# Reshaping a nanobody against a bacterial HicB antitoxin

Our target is a HicB family antitoxin from a bacterial type II toxin-antitoxin system: MTTKSRPKSLRLTAEVWKEGSMYTAYCRELDLASCGRTIEEAWNNLREVFQIFLKETSQKGTLKELLAEAGLMDQGDRIGRPEHFIGHLELPLPS

Our starting binder is this nanobody: EVQLVESGGGLVQAGGSLRLSCVASGITELLRNVAWYRQPPGNERDWVATISRYMTNYADSVKGRFTVSRDNAKNTLYLQMNSLEPEDTATYYCWDYRRRIWGQGTLVTVSS

Predicted starting complex, target first:
């Protein structure tokens, strides 16, 4: 192919934590979840869930509306949550 | 306030069947991503099955015997348990991934 449309990507936030005997992966923006026996497995399974979501909603013509309802906006080269900063704070416990 | 309520537990002989229900109260939103866990006496909560919008997964120990399903009209999740064994004795909990909440549990006792 000699021509190519400008790529766009979708930036999402996911958390992974252990719940009982399994790792859970969860994306709050789209309310999508997966699990796995390892962190990597849970993550890869969530990625598969995203691919199904993208395929299904594209076929229905609902993708853009659903992304907008989730607060995910066109930021130029990607669609994502604007002005979104994530960090961790570490504080000492009182004696 | 949002609560998950399990029901359908009880005493059953080995080889029998039970169907558990998990119903959310205090919300109108659909429960999309829910897991069933079980806690045998004196043990950690052990994963049983997960139902999400696009995938259903089972622990190896319950594959072929347990089935999760969903009734979206009633916003209710089910766990159908067949061919029950004494090792399935536990308190069964549903877990909502989005809200990170547990139900109160329903006790299943499988007698030999």
């Amino acid at each position: 192919m000699t021509t190519k449309s400008r790529p766009k990507s979708l930036r999402l936030t996911a958390e992974v934590w252990k719940e009982g005997s399994m790792y859970t992966a969860y994306c709050r923006e789209l309310d999508l979840a997966s699990c796995g026996r390892t962190i990597e497995e849970a993550w890869n399974n969530l990625r598969e869930v995203f691919q199904i979501f993208l395929k299904e909603t594209s076929q229905k013509g609902t993708l853009k509306e659903l992304l907008a309802e989730a607060g995910l906006m066109d930021q130029g080269d990607r669609i994502g949550r604007p002005e979104h900063f994530i960090g961790h704070l570490e504080l000492p416990l009182p004696s | 306030e949002v609560q998950l309520v399990e029901s359908g537990g009880g005493l059953v002989q080995a080889g029998g069947s039970l169907r558990l229900s998990c119903v959310a109260s205090g919300i109108t939103e659909l429960l999309r991503n829910v897991a069933w866990y079980r806690q045998p006496p004196g043990n950690e909560r052990d994963w049983v099955a997960t139902i999400s919008r696009y995938m259903t997964n089972y622990a190896d120990s319950v594959k072929g015997r347990f089935t999760v399903s969903r009734d979206n009209a009633k916003n209710t999740l089910y766990l159908q348990m067949n061919s029950l064994e004494p090792e399935d004795t536990a308190t069964y909990y549903c877990w909502d991934y989005r809200r990170r909440i547990w139900g109160q549990g329903t006790l299943v006792t499988v007698s030999s």

Residues are numbered sequentially along each chain, without an antibody numbering scheme. All the structures and binding effects we discuss are inferred by computation, and none has been observed experimentally.

Let's look at the site. The target's strands present the aromatic Trp17 and Tyr26, the acidic Glu19 and Asp31, and a run of small residues, Ala33, Ser34 and Cys35. A helix adds the hydrophobic Val49, Ile52 and Phe53, along with Glu56.

At the start, the binder's CDR1 loop meets target Asp31, CDR2 reaches the helix, and CDR3 lies over Trp17 and Tyr26, with the framework adding contacts of its own. Each trial makes substitutions in the best binder so far, which we call the baseline.

## Trial 1: p.Tyr54Arg/p.Arg98Lys

We begin with p.Tyr54Arg/p.Arg98Lys, and predicted binding is weaker. In the baseline, binder Tyr54 rests against target Leu32, Ile52, Phe53 and Glu56, while Arg98 in CDR3 meets target Tyr26. The variant cannot be placed reliably, so its contacts are unknown. A charged arginine plausibly suits that mostly hydrophobic patch less well than a ring does.

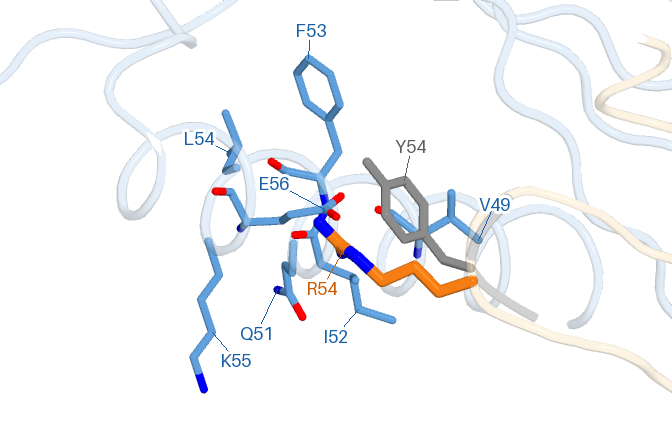
Here p.Tyr54Arg is overlaid on the baseline pose near target Ile52, Phe53 and Glu56, with the old side chain gray, the new one orange and target residues blue. Each close-up shows one of several predicted models, with close polar atoms joined by dashes; the text goes by what most predictions agree on, which may be fewer bonds.

## Trial 2: p.Trp95Asn/p.Arg98Trp

The CDR3 pair p.Trp95Asn/p.Arg98Trp gives a predicted loss. Binder Trp95 ordinarily lies against target Trp17 and Glu19, and no dependable pose shows what replaces those contacts. A bulky tryptophan at position 98 may fit poorly beside target Tyr26, but we cannot separate the two substitutions.

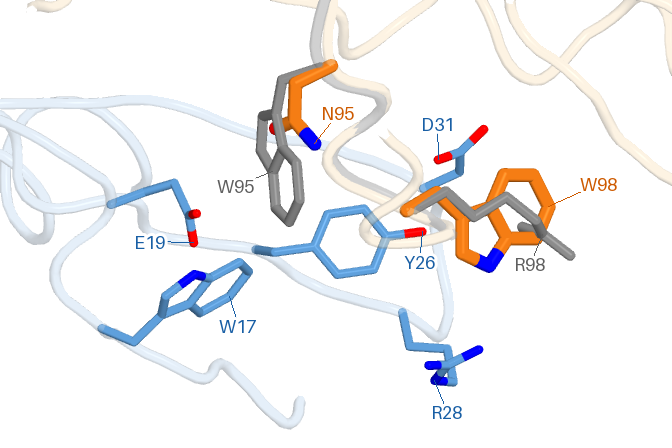
We see p.Trp95Asn/p.Arg98Trp laid onto the baseline pose, with target Trp17, Glu19 and Tyr26.

## Trial 3: p.Arg32Lys/p.Arg100Lys

With p.Arg32Lys/p.Arg100Lys, the nanobody is less likely to bind, by the model. Both arginines form salt bridges in the baseline, Arg32 in CDR1 with target Asp31 and Arg100 in CDR3 with target Glu15. Arg100 also leans on target Trp17. The new pose is uncertain, but since lysine keeps the charge, arginine's reach or flat, hydrogen-bonding tip may matter at one position or both.

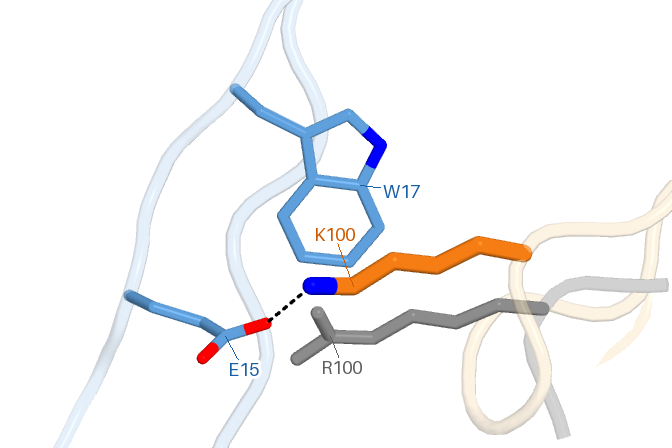
The substitution p.Arg100Lys appears beside target Glu15 and Trp17.

## Trial 4: p.Arg32Lys/p.Arg99His

The calculation disfavors p.Arg32Lys/p.Arg99His and settles on no clear pose. Binder Arg99, in CDR3, has no stable partner on the target, so suspicion falls on the link between binder Arg32 and target Asp31. Still, histidine at position 99 could act indirectly, through charge or loop shape.

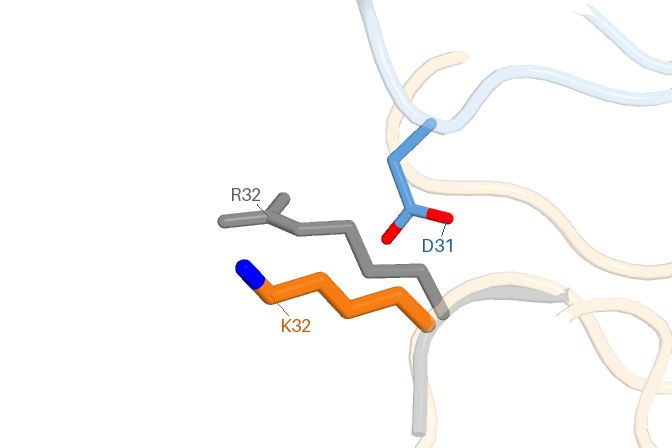
This view shows p.Arg32Lys with target Asp31.

## Trial 5: p.Arg32Ser/p.Tyr97Glu

Next comes p.Arg32Ser/p.Tyr97Glu, a large predicted loss. In the baseline, Tyr97 of CDR3 covers target Thr24, Tyr26 and Ala33. Without a trustworthy new pose, we reason from chemistry. Serine cannot form a salt bridge with target Asp31, and glutamate trades an aromatic surface for a negative charge at a site already bearing several acids. Either could be costly.

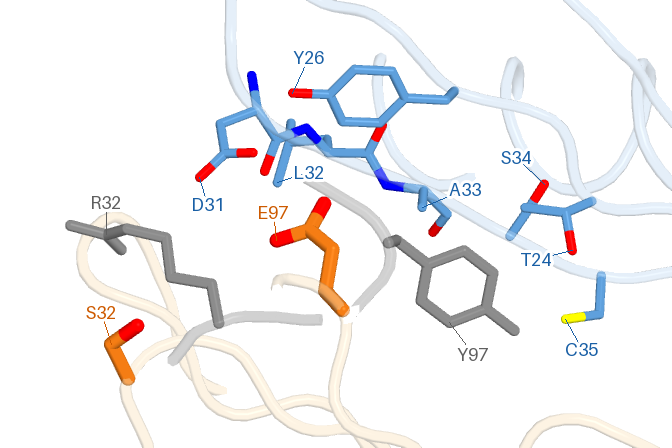
The pair p.Arg32Ser/p.Tyr97Glu is drawn with target Thr24, Tyr26, Asp31 and Ala33.

## Trial 6: p.Leu30Asp/p.Arg99His

Predicted binding weakens with p.Leu30Asp/p.Arg99His. Neither Leu30 in CDR1 nor Arg99 in CDR3 touches the target consistently, and the variant's placement is unresolved. The contacts do not explain this result.

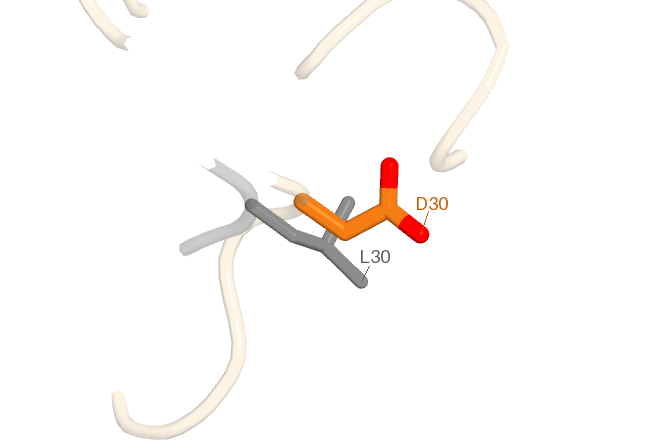
Here is p.Leu30Asp, with no target residue near enough to draw.

## Trial 7: p.Trp95Asn/p.Arg100Asn

The pair p.Trp95Asn/p.Arg100Asn is disfavored by the calculation. Both original binder residues touch target Trp17, and Arg100 also pairs with target Glu15. We have no reliable view of the asparagines. Shortening both side chains together may leave too little CDR3 against this patch, though that does not show that either is needed individually.

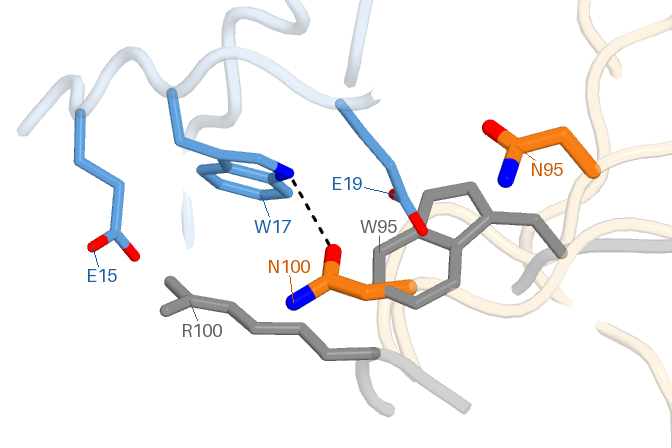
Target Glu15, Trp17 and Glu19 are shown around p.Trp95Asn/p.Arg100Asn.

## Trial 8: p.Thr50Ala/p.Arg100Lys

For p.Thr50Ala/p.Arg100Lys, the result is a predicted loss, with no well-defined pose. Thr50 in CDR2 only grazes target Cys35, whereas binder Arg100 has both packing and a salt bridge at stake. That makes the lysine the likelier cause, although threonine could be supporting the binder's own structure.

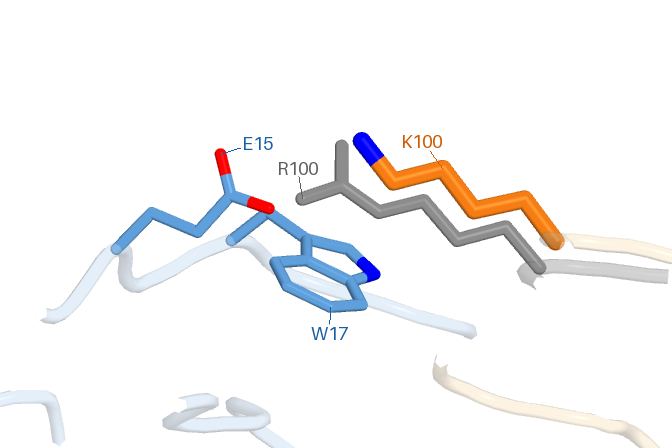
We see p.Arg100Lys next to target Glu15 and Trp17.

## Trial 9: p.Tyr97Phe/p.Arg98Lys

With p.Tyr97Phe/p.Arg98Lys, predicted binding is stronger, and both substitutions enter the baseline. Binder Phe97 covers target Thr24, Tyr26 and Ala33 just as tyrosine does, and Lys98 keeps the contact with target Tyr26. The ring therefore seems sufficient without its hydroxyl.

The gain itself is not explained by the contacts. The one new feature, binder Glu29 approaching target Asp31, would be expected to repel.

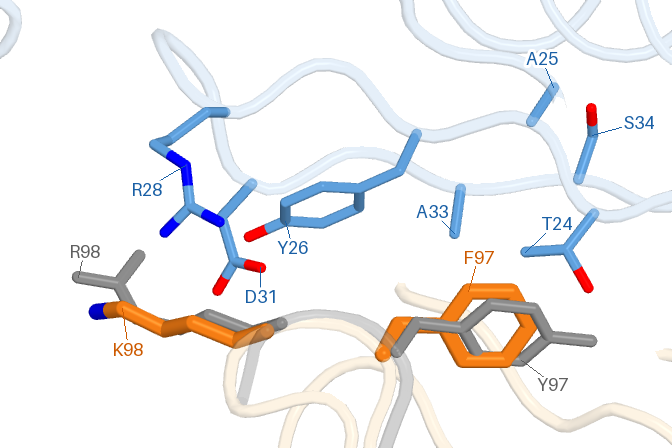
The pair p.Tyr97Phe/p.Arg98Lys appears with target Thr24, Tyr26, Asp31 and Ala33.

## Trial 10: p.Ser52Asp/p.Tyr54Phe

In CDR2, p.Ser52Asp/p.Tyr54Phe makes the design far less likely to bind, by the model. Binder Ser52 lightly brushes target Ala33 in the baseline, and Tyr54 sits on the target helix. No convincing pose emerges for the variant. Aspartate may be hard to bury beside alanine, or this tyrosine may need its hydroxyl near target Glu56.

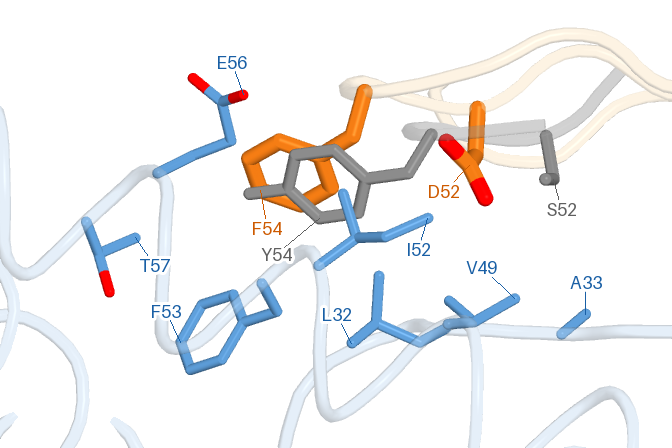
This view shows p.Ser52Asp/p.Tyr54Phe with target Ala33, Ile52, Phe53 and Glu56.

## Trial 11: p.Asn33Arg/p.Tyr54Met

Predicted binding is much weaker with p.Asn33Arg/p.Tyr54Met. Asn33 in CDR1 normally hydrogen-bonds to both the backbone and the side chain of target Asp31. Arginine offers a complementary charge but may be too long for that arrangement, while methionine removes the binder's ring from the target helix. Both ideas are inferences, since the new pose is undetermined.

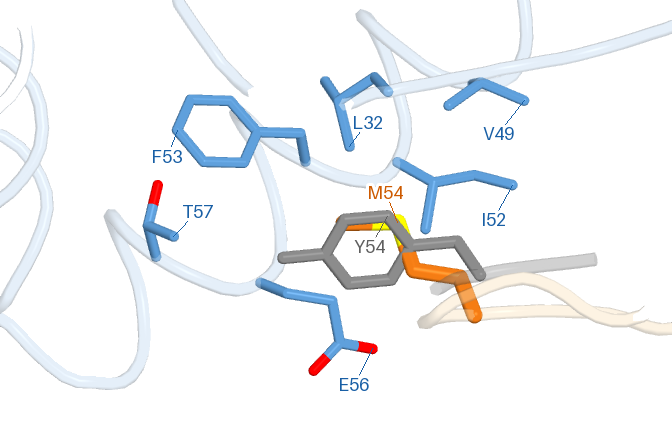
Here p.Tyr54Met is superimposed on the baseline pose, near target Leu32, Ile52, Phe53 and Glu56.

## Trial 12: p.Arg53Lys/p.Lys98Ser

The calculation strongly disfavors p.Arg53Lys/p.Lys98Ser. In the baseline, Arg53 of CDR2 lies against target Leu32, and Lys98 of CDR3 against target Tyr26. The variant finds no secure placement. Serine is the more drastic change, giving up both length and positive charge, but the old contacts alone hardly explain so large a drop.

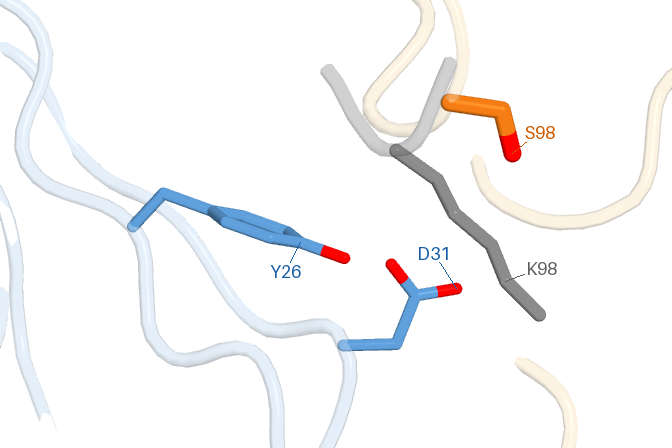
Target Tyr26 and Asp31 are drawn beside p.Lys98Ser.

## Trial 13: p.Arg53Leu/p.Trp95Asn

Next comes p.Arg53Leu/p.Trp95Asn, a predicted gain that becomes our baseline. Binder Leu53 keeps the contact with target Leu32, plausibly a better match for it than a charged residue. Asn95 gives up tryptophan's contacts with target Trp17 and Glu19 and makes no lasting ones of its own.

Elsewhere, binder Arg32 gains hydrogen bonds to the backbone of target Leu30 and Asp31, and binder Asp46 to that of target Ser21. Binder Trp47 lets go of target Ser21 and Cys35, and binder Lys98 leaves target Tyr26.

Notice that p.Trp95Asn also appears in the predicted losses of trials 2 and 7. The tryptophan is dispensable in this setting, but we cannot tell whether asparagine helps or is merely tolerated.

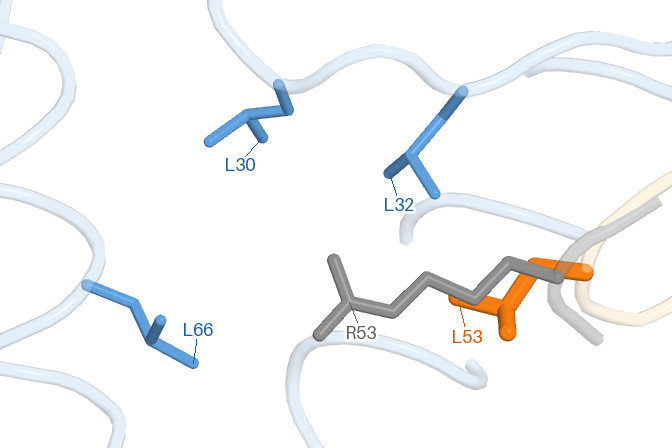
We see p.Arg53Leu with target Leu30, Leu32 and Leu66.

## Trial 14: p.Ser52Met/p.Asn57Gly

The CDR2 pair p.Ser52Met/p.Asn57Gly is favored by the calculation, and we carry both forward. Going in, binder Ser52 touches target Ala33 and hydrogen-bonds to its backbone. Methionine loses that bond but extends along target Ala33, Ser34 and Cys35. Meanwhile binder Asn57, which rests on Cys35, becomes a glycine that only skims it.

A flexible, nonpolar side chain may cover these small residues well, unlike the aspartate of trial 10, and glycine may make room for it.

The framework adjusts too. Binder Tyr37 moves its hydrogen bond from the backbone of target Glu19 to the side chain, and binder Trp47 now touches that glutamate. Target Ser21 gains a hydrogen bond from binder Asp60 and loses its backbone bond to binder Asp46, while binder Asn33 leaves target Ala33.

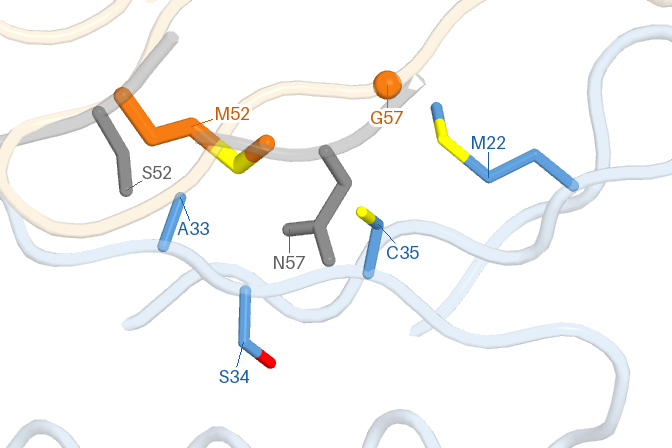
The pair p.Ser52Met/p.Asn57Gly is drawn with target Met22, Ala33, Ser34 and Cys35.

## Trial 15: p.Thr50Leu/p.Tyr54Thr

With p.Thr50Leu/p.Tyr54Thr we get a large predicted loss. Binder Tyr54 by now lies against target Val49, Ile52, Phe53 and Glu56 and hydrogen-bonds to that glutamate, while binder Thr50 has no persistent target contact. The variant cannot be positioned with confidence. Threonine is probably too short to span the helical patch, although leucine at position 50 might also crowd its neighbors.

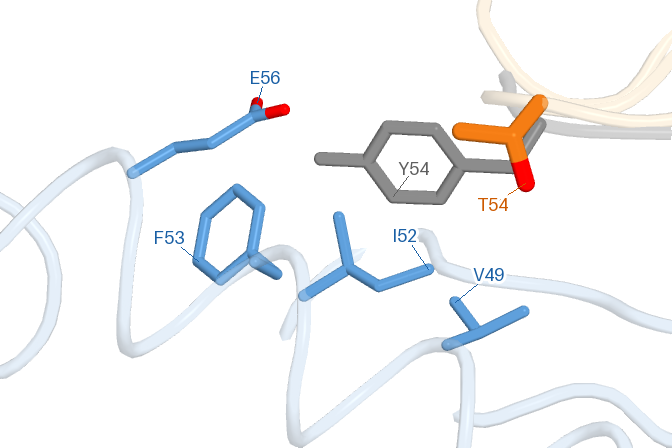
Here p.Tyr54Thr is laid onto the baseline pose beside target Val49, Ile52, Phe53 and Glu56.

## Trial 16: p.Arg32Lys/p.Arg100Lys

On the current baseline, p.Arg32Lys/p.Arg100Lys, the pair from trial 3, makes predicted binding far weaker. Binder Arg32 touches target Asp31 and hydrogen-bonds to the backbone there and at target Leu30, whereas Lys32 holds on to nothing steadily. Binder Arg100 sits against the similarly charged target Arg28, whereas Lys100 meets target Trp17 and Glu19.

The whole pose shifts. Binder Asn33 loses its hydrogen bonds to target Asp31, and binder Tyr37 trades its bond to the side chain of target Glu19 for backbone bonds at Glu19 and Ser21. One reading is that Arg32 anchors CDR1 in a way lysine cannot, though position 100 may share responsibility. We keep the baseline.

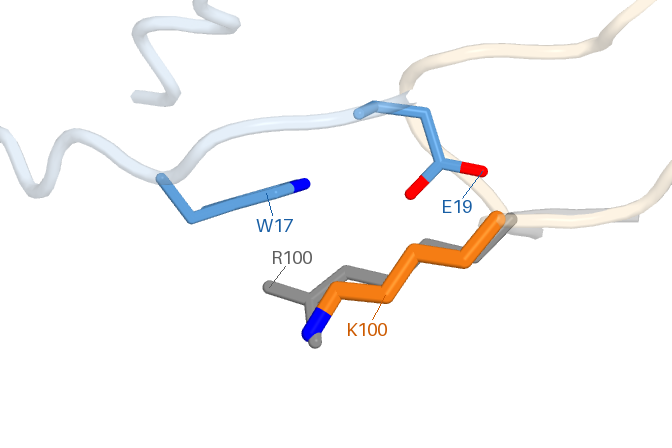
The substitution p.Arg100Lys appears with target Trp17 and Glu19, the baseline binder laid onto the variant's pose.

## The resulting design

The best design overall comes from trial 14 and carries p.Ser52Met/p.Arg53Leu/p.Asn57Gly/p.Trp95Asn/p.Tyr97Phe/p.Arg98Lys. It is far more likely to bind than the start, by the model, and its interface is predicted with moderate confidence.

Here is its sequence: EVQLVESGGGLVQAGGSLRLSCVASGITELLRNVAWYRQPPGNERDWVATIMLYMTGYADSVKGRFTVSRDNAKNTLYLQMNSLEPEDTATYYCNDFKRRIWGQGTLVTVSS

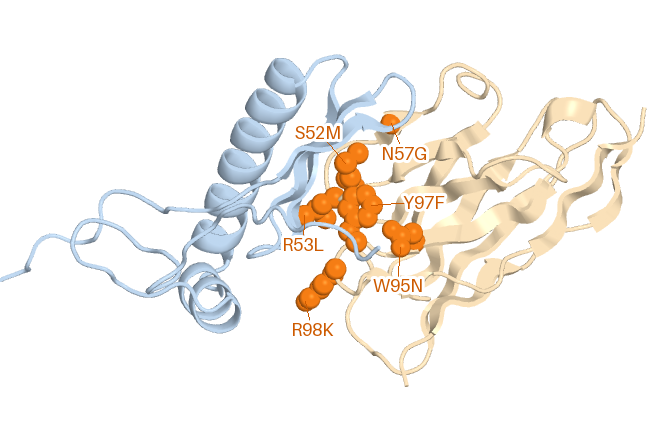
The whole final complex shows the target in pale blue and the binder in pale orange, with side chains that differ from the start as orange spheres.

## What this target wants from a binder

In CDR2, the predictions favor a largely hydrophobic face. Tyr54 covers the target helix and hydrogen-bonds to its Glu56, and every trial replacing this tyrosine gives a predicted loss. Nonpolar residues are favored at binder positions 52 and 53, with Met52 lying along target Ala33 to Cys35 and a glycine nearby at binder position 57.

Around target Asp31, they favor hydrogen-bond donors of the right length, namely binder Arg32 and Asn33. In CDR3, they favor an aromatic ring at 97 over target Thr24 and Tyr26, a long basic residue at 98, and arginine kept at 100, although its final contacts do not explain why. Framework Tyr37 and Trp47 engage target Glu19, and binder Asp60 pairs with target Arg37, but no trial tests these three.

The calculation disfavors variants that put acids at binder position 52 or 97, lengthen Asn33, shrink residue 54 or 98, or treat lysine as a stand-in for Arg32. Because every substitution comes with a partner, each of these preferences is an inference. Together they point to nonpolar cover over the target's helix and small strand residues, with the hydrogen bonds around its Asp31 left intact.